The target was a glyoxylase family protein from Flavobacteriaceae. Its site comprised a stretch of β-strand, bordered by helices and loops bearing charged side chains.

Target sequence: MIKRDTVMRVGRPTDHLEEITKMYVEGLGFEVIGGFDGHSNFSGRMVGHPKHHYHLEFTTHTNEKAGRAPSLENLLIFYVSNETEYKNAISRISNSGFKKVKSFNPYWEGGAQTFEDLDGYRVVINNGESPF

Starting antibody Fv: VH: QVQLQQSDAELVKPGASVKISCKASGYPYDVFEIHWVKQKPEQGLEWIGYIVNGIDLLKYNEKFKGKATLTADKSSSTAYMQLNSLTSEDSAVYFCKMGAVDYWGQGTTLTVSS VL: DIVMTQSQKFMSTSLGNRVSVTCKASQNVFKDLAWFQQKPGQSPKTLIYSATKRDSGVPDRFTGSGSGTDFTLTINNVQSEDLAEYFCQQYEEYPLTFGGGTKLEIK

The two are predicted to dock like this:
């Protein structure tokens, strides 16, 4: 079924397709790896690293509003354990239109910083190794 | 299979401008990054910049600002690089490529000669 | 700008041998390093991305290693078709920058 090398795509709806795409490209250092316009009333932009095991897709619908994130707990979490790498990631995301916010879950207040995009979805940059 | 087909070799005079094309085919999406690279014999490879075909997102190497202008036509899946005020230092092979580390075009040789 | 240095401009070897091409970055590029092969009269072809991962269709005798500032492309069991120039490229930050290249000759 889902295997060790199966690629994961994380889909996120938006009403601000071009702006959210630029925000993640600039803030997280992703490349635009694909996109489309006007396919079954959707347009999409895919961002990620070349040939990586995950990427994000932002979509917008012609006739339906995406609105904002449904809760403060919709997180993308990046483990950046190297101290220099962590500081660089924080600086980059801070200068790309993300707003630094207090985490709803206090677990992410220790050794991590939480950022909110223009749609209210949140990104956590954690200064630790993945526990797995 | 993804292919990047570049326009033919150019022989031009100093002070002229040239526009090199790069047409993508076989890629399942019509929005993607096209990068441009200059190769001179004995001097290696230099990154010029990229443009995202289909959205207003581009970046230049500071060395090439004012020299190169990147554009794209989404409907034809074609990216363009215009080089201005040509000198002999602009004589090189120019490549387009898809993404930072992926598919390369066949190259376009530019010769600037009086 | 991140300077990428390939200290060996030329390397000579015999069929079946192992060769190593080195690349040094002027600052930490983590694993954002690619290797390209350019055969005479051809455009570059991607061999390795993410420092260690082979691109699709690349023979397993090509291996990449290293992280940070020091990187190596190793070619095991060198074949006649490996006559080419080999470049490293960092993609950690803009401008993207390349090593000066290493020409592999097969005697």
């Amino acid at each position: 079924m889902i295997k060790r090398d199966t690629v994961m795509r994380v889909g996120r709806p938006t009403d601000h397709l071009e702006e959210i795409t630029k925000m993640y490209v600039e803030g997280l250092g992703f490349e635009v790896i694909g996109g489309f316009d006007g396919h079954s009333n959707f347009s999409g932009r895919m961002v990620g690293h070349p040939k990586h095991h995950y990427h994000l897709e932002f979509t917008t619908h012609t006739n339906e509003k995406a609105g904002r994130a449904p809760s403060l707990e919709n997180l993308l979490i990046f483990y950046v354990s190297n101290e220099t790498e962590y500081k660089n990631a924080i600086s980059r995301i801070s200068n790309s239109g993300f707003k630094k916010v207090k985490s709803f879950n206090p677990y992410w207040e220790g050794g991590a910083q939480t950022f909110e995009d223009l749609d209210g979805y949140r990104v956590v940059i954690n200064n630790g190794e993945s526990p797995f | 299979q993804v292919q990047l087909q570049q326009s033919d070799a150019e022989l031009v005079k100093p002070g002229a401008s040239v526009k090199i094309s790069c047409k993508a085919s076989g890629y399942p999406y019509d929005v993607f990054e096209i990068h441009w690279v200059k190769q001179k014999p004995e001097q290696g490879l230099e990154w010029i910049g990229y443009i995202v075909n289909g959205i207003d997102l581009l970046k230049y190497n500071e060395k090439f600002k004012g020299k190169a202008t990147l554009t794209a036509d989404k409907s034809s899946s074609t990216a363009y690089m215009q080089l201005n005020s040509l000198t002999s230092e602009d004589s090189a092979v120019y490549f387009c490529k898809m993404g930072a580390v992926d598919y390369w075009g066949q190259g376009t040789t530019l010769t600037v000669s009086s | 700008d991140i300077v990428m240095t390939q200290s060996q401009k030329f390397m000579s070897t015999s069929l079946g041998n192992r060769v190593s091409v080195t690349c040094k970055a002027s600052q930490n590029v983590f694993k954002d390093l690619a290797w390209f092969q350019q055969k005479p009269g051809q455009s570059p072809k991607t061999l390795i991305y993410s420092a260690t991962k082979r691109d699709s269709g690349v023979p397993d005798r090509f291996t990449g290693s290293g992280s940070g500032t020091d990187f190596t492309l190793t070619i095991n069991n060198v074949q006649s078709e490996d006559l080419a120039e080999y470049f490293c490229q960092q993609y950690e930050e803009y401008p993207l920058t390349f090593g000066g290249g290493t020409k592999l000759e097969i005697k």

All structures and binding outcomes described here came from computation rather than experiment. Numbering is sequential along each chain; binder residues are marked HC (heavy chain) or LC (light chain), and unmarked residues are the target's. Initially, CDR-H1 lay along the strand from Glu31 to Gly35, CDR-H2 met the helix bearing Glu18 and Lys22, and CDR-H3 and the LC approached Pro50 and Lys51.

For the binder carrying HC p.Val31Leu, p.Glu33Asp and p.Asp56Ser, predicted association was strongly disfavored relative to the starting design. The original residues had hydrogen-bonded to Gly35, Val32 and Lys22, respectively. The variant could not be placed reliably, leaving the responsible swap unidentified.

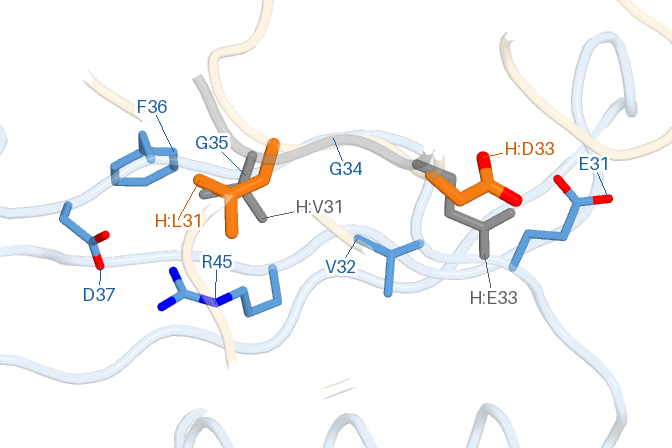
HC p.Val31Leu and p.Glu33Asp near Val32, Gly35 and Arg45, with old side chains gray, new ones orange and target residues blue. Each close-up shows one of several predicted models, with close polar atoms joined by dashes; a bond that most other predictions lack is treated as absent in the text.

HC p.Tyr29Ser, p.Val52Ile and p.Val101Ile together were expected to come out far behind the working design. No dependable pose emerged. HC Tyr29 had covered Gly34, Gly35 and Met46, and serine was probably too small to replace a ring lying over exposed backbone.

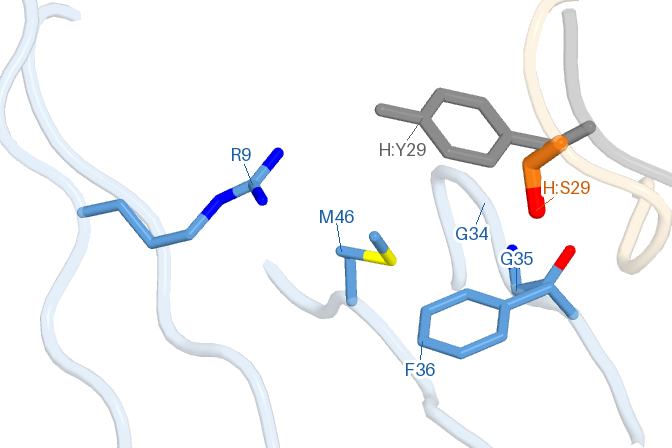
HC p.Tyr29Ser near Gly34, Gly35 and Met46, overlaid on the earlier pose.

With HC p.Tyr27Glu and p.Gly99Lys, modelled affinity was diminished. HC Lys99 reached Ile33 and Pro50, but the hydrogen bond from HC Tyr27 to the Ile33 backbone disappeared, as did HC Val101's packing against Pro50.

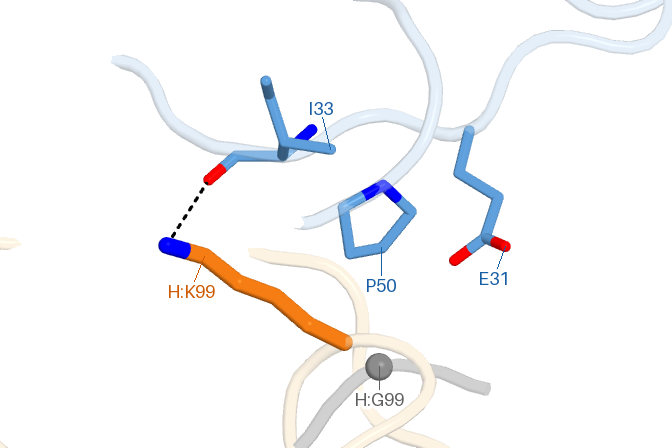
HC p.Gly99Lys with Glu31, Ile33 and Pro50.

The predicted affinity of the HC p.Val31His, p.Ile55Gln and p.Asp56Glu variant fell far short of the working design's. Its pose was uncertain. HC Val31 and HC Ile55 had both rested against Arg45, whose flat guanidinium and aliphatic stem may have suited them better than polar replacements.

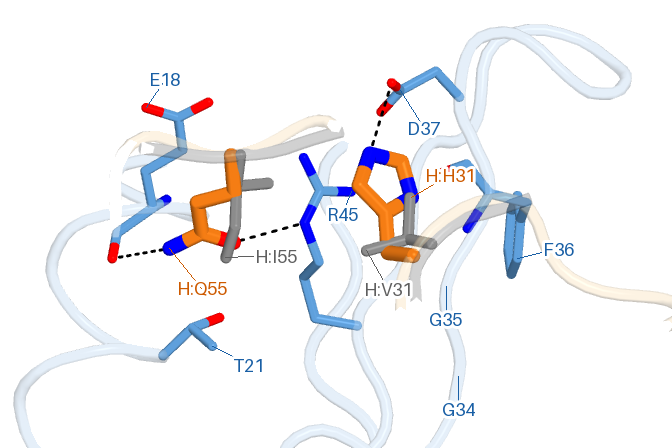
HC p.Val31His and p.Ile55Gln near Glu18, Gly35 and Arg45.

Adding HC p.Val31Phe and p.Ile55Val made computed binding much weaker. Although both swaps were hydrophobic, no credible complex resulted. A ring might have crowded Gly35, while the shorter valine might have withdrawn from Glu18 and Arg45.

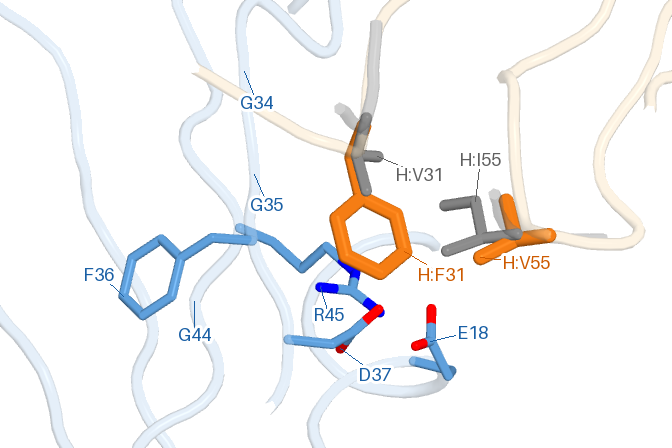
HC p.Val31Phe and p.Ile55Val near Glu18, Gly35 and Arg45, overlaid on the earlier pose.

HC p.Tyr27Leu with LC p.Phe30Trp was predicted to weaken binding. The indole added a hydrogen bond to Glu85 and packing against Asn82. Leucine, however, lacked a hydroxyl for the Ile33 backbone, and HC Tyr29 and HC Glu33 lost packing on Gly35 and Val32, respectively. These losses along the strand apparently outweighed the peripheral gain.

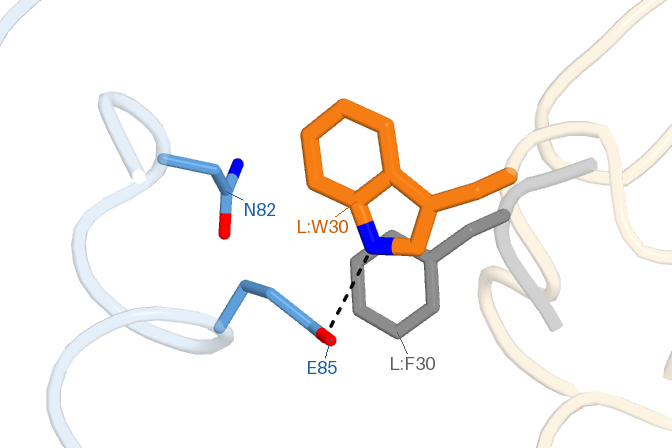
LC p.Phe30Trp with Asn82 and Glu85.

For LC p.Phe30Ile alone, modelled association was on par with the working design. Isoleucine leaned on Glu85 as phenylalanine had, suggesting that this CDR-L1 contact did not require a ring. The swap was not retained.

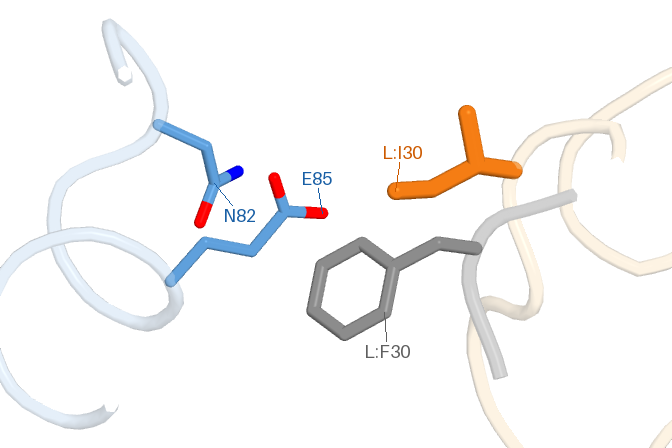
LC p.Phe30Ile with Asn82 and Glu85.

A variant combining HC p.Val31Asn, HC p.Ile55Leu and LC p.Tyr49Gly was expected to trail by a wide margin. It yielded no trustworthy pose. Besides altering both residues against Arg45, it removed the framework ring that had lain against Lys51.

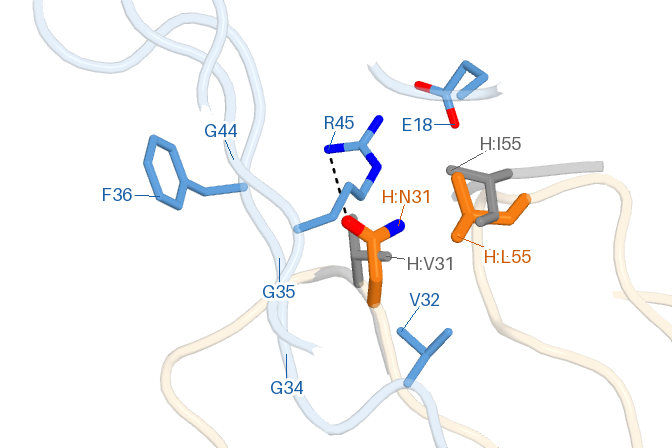
HC p.Val31Asn and p.Ile55Leu near Glu18, Gly35 and Arg45.

With HC p.Ile55Met, predicted affinity improved. Methionine kept the contacts with Glu18 and Arg45 and extended to Thr21 and Lys22, although HC Glu33 no longer packed against Val32. A longer, flexible, nonpolar chain seemed to follow the helix surface better. This variant became the working design.

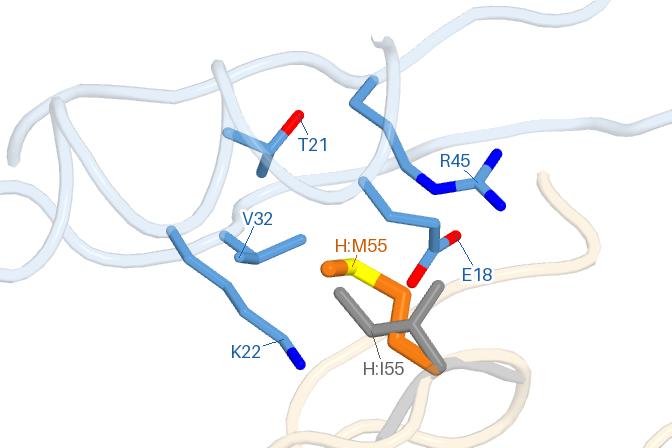
HC p.Ile55Met with Glu18, Thr21, Lys22 and Arg45.

The computed affinity of the HC p.Tyr27Gly, HC p.Glu33Ala and LC p.Phe30Leu variant came out behind. Alanine removed a negative charge beside Glu31, but the hydrogen bonds to the Val32 and Ile33 backbones were lost, along with LC packing on Glu85. New contacts from HC Asp30 to Asp37, LC Tyr91 to Pro50 and LC Tyr94 to Glu31 evidently did not compensate.

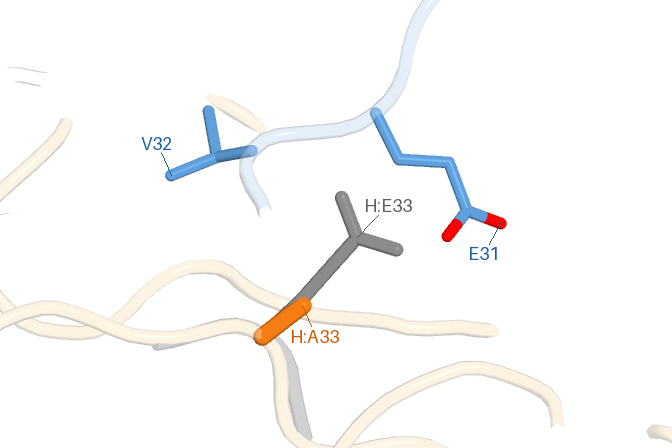
HC p.Glu33Ala with Glu31 and Val32.

Adding HC p.Val31Ile made little difference to predicted binding. Isoleucine preserved the backbone hydrogen bond with Gly35 and the packing on Gly35 and Arg45, and also touched Phe36. Its β-branching, shared with valine, plausibly suited the strand-like pairing. HC Val31 was kept.

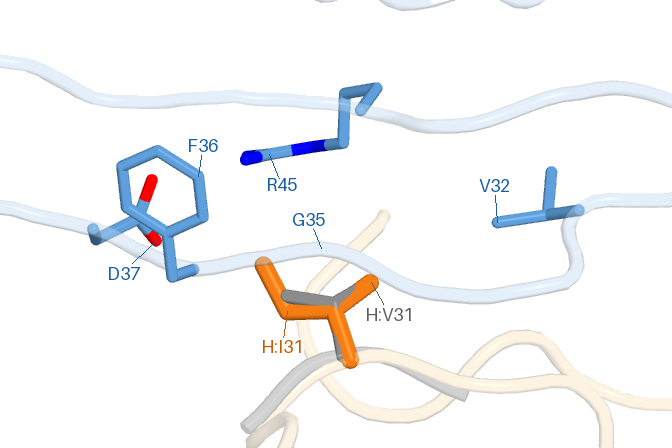
HC p.Val31Ile with Gly35, Phe36 and Arg45.

HC p.Tyr27Leu, HC p.Met55Lys and LC p.Tyr49Asp were together forecast to weaken binding severely. The complex could not be modelled with confidence. Lysine would have brought positive charge near Lys22 and Arg45, a possible penalty on top of losing the tyrosines at Ile33 and Lys51.

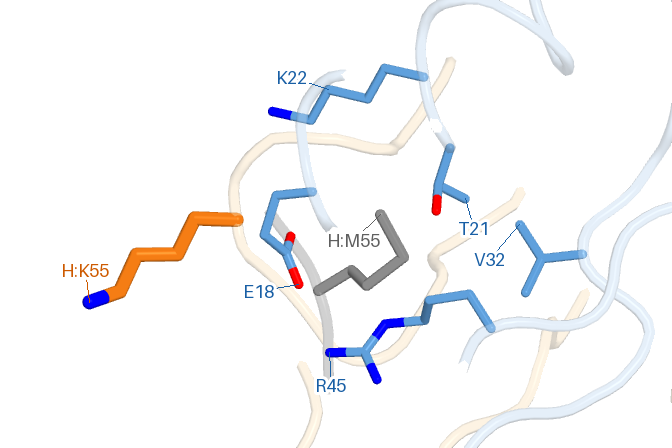
HC p.Met55Lys near Glu18, Lys22 and Arg45, overlaid on the earlier pose.

For the binder carrying HC p.Asp30Ser, p.Glu33Gln and p.Ala100Ser, predicted association was favored over the working design. HC Ser30 kept the backbone pairing with Gly35. HC Gln33 still bonded to the Val32 backbone, now without placing a like charge beside Glu31, and HC Ser100 added a side-chain hydrogen bond to that glutamate. Neutral donors thus appeared to suit this acidic patch, although no swap was isolated. All three were carried forward.

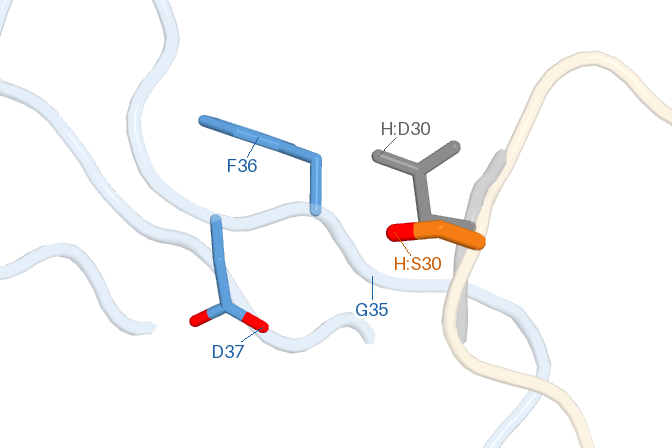
HC p.Asp30Ser with Gly35, Phe36 and Asp37.

HC p.Gly54Phe with LC p.Asp55Thr was expected to finish far behind. The ring only grazed Glu18, Asp37 and Arg45, and HC Lys74 lost its packing on Asp37. Threonine gave up the salt bridge with Lys51, probably a substantial cost, which new packing of HC Gln33 on Glu31 did not offset.

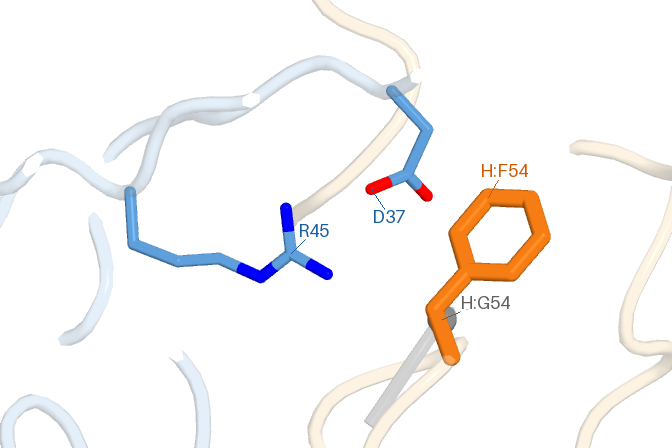
HC p.Gly54Phe with Asp37 and Arg45.

With HC p.Leu57Asn, LC p.Phe30Asn and LC p.Tyr91Phe, modelled affinity dropped sharply. LC Asn30 still met Glu85, whereas LC Phe91 lost a marginal contact with Pro50. HC Asn57 scarcely reached Lys22 and Val25, where leucine had packed, suggesting that this helix face preferred a hydrophobic partner.

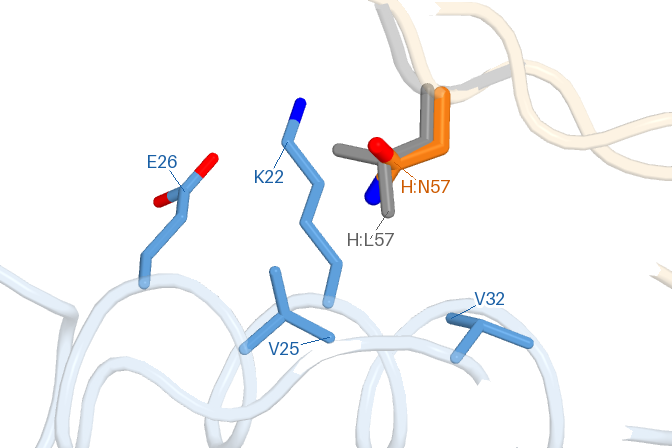
HC p.Leu57Asn with Lys22, Val25 and Val32.

The predicted affinity of the HC p.Gly99Leu and p.Val101Ile variant came out ahead. Where glycine had only brushed Glu31, leucine packed against Glu31, Ile33 and Pro50, and HC Ile101 added Lys51 to its Pro50 contact. HC Tyr29 also gained a hydrogen bond to Arg9, and HC Gln33 one to Glu31. The pair seemed to fill spare space beneath CDR-H3, and both swaps entered the working design.

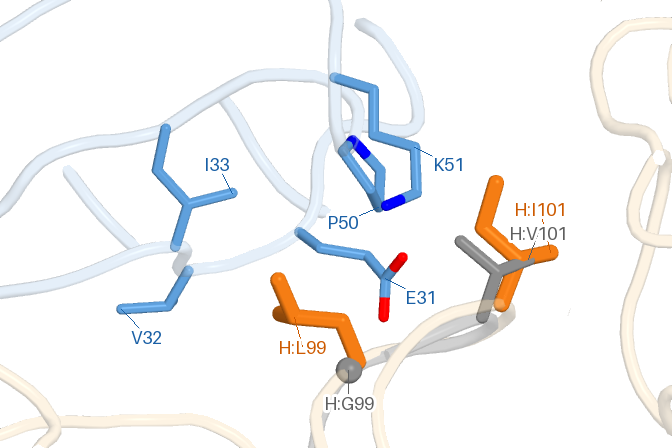
HC p.Gly99Leu and p.Val101Ile with Glu31, Ile33, Pro50 and Lys51.

Adding HC p.Val31Ser, p.His35Lys and p.Leu57Ile made computed binding far weaker. HC Ser31 kept valine's contacts, and HC Lys35 replaced a hydrogen bond to Glu31 with a salt bridge. However, HC Ile57 missed Val25, HC Met55 lost a contact with Val32, and the new hydrogen bonds to Arg9 and Glu31 vanished. HC Gln33 gained backbone pairing with Val32, but HC Lys74 approached the like-charged Arg45. The damage appeared to be spread across the interface.

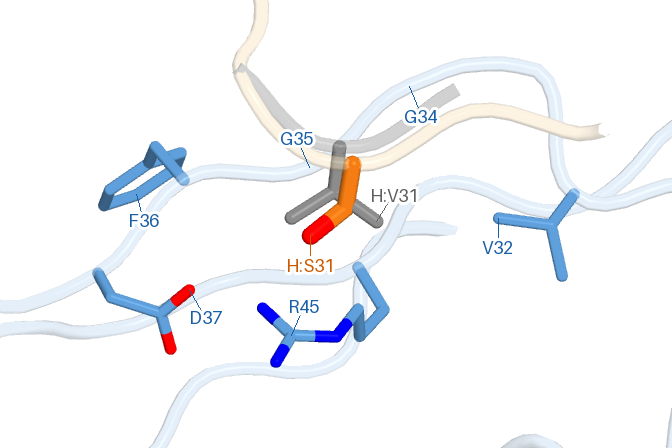
HC p.Val31Ser with Gly35, Phe36 and Arg45.

The best design overall carried HC p.Asp30Ser, p.Glu33Gln, p.Ile55Met, p.Gly99Leu, p.Ala100Ser and p.Val101Ile, with the LC unchanged. It was predicted to bind far better than the starting Fv, through a confidently modelled interface.

Final sequence: VH: QVQLQQSDAELVKPGASVKISCKASGYPYSVFQIHWVKQKPEQGLEWIGYIVNGMDLLKYNEKFKGKATLTADKSSSTAYMQLNSLTSEDSAVYFCKMLSIDYWGQGTTLTVSS VL: DIVMTQSQKFMSTSLGNRVSVTCKASQNVFKDLAWFQQKPGQSPKTLIYSATKRDSGVPDRFTGSGSGTDFTLTINNVQSEDLAEYFCQQYEEYPLTFGGGTKLEIK

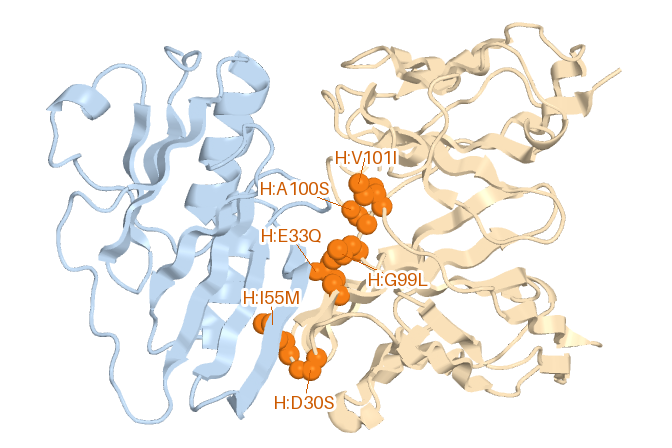
The final complex, with the target pale blue, the binder pale orange and side chains differing from the start as orange spheres.

Overall, the predictions favored a binder that satisfied the target's exposed strand. HC Ser30 and a compact, β-branched HC Val31 paired with Gly35, HC Tyr27 and HC Gln33 bonded to the Ile33 and Val32 backbones, and HC Tyr29 covered Gly34 and Gly35. Glu31 was best served by neutral donors: HC Gln33, HC His35 and HC Ser100. Nonpolar chains were preferred on either side, with HC Met55 and HC Leu57 against the helix, and HC Leu99 and HC Ile101 around Pro50. Charge was useful at the edges, where HC Asp102 and LC Asp55 bridged to Lys51, beside LC Tyr49, and HC Lys74 bridged to Asp37. LC Phe30 tolerated isoleucine.

The predictions argued against removing those tyrosines, placing an acid beside Glu31, introducing rings or polar groups at HC position 31, making HC positions 55 or 57 polar, and surrendering a salt bridge to Lys51. Because these warnings came from combined swaps, they remained inferences about the individual positions.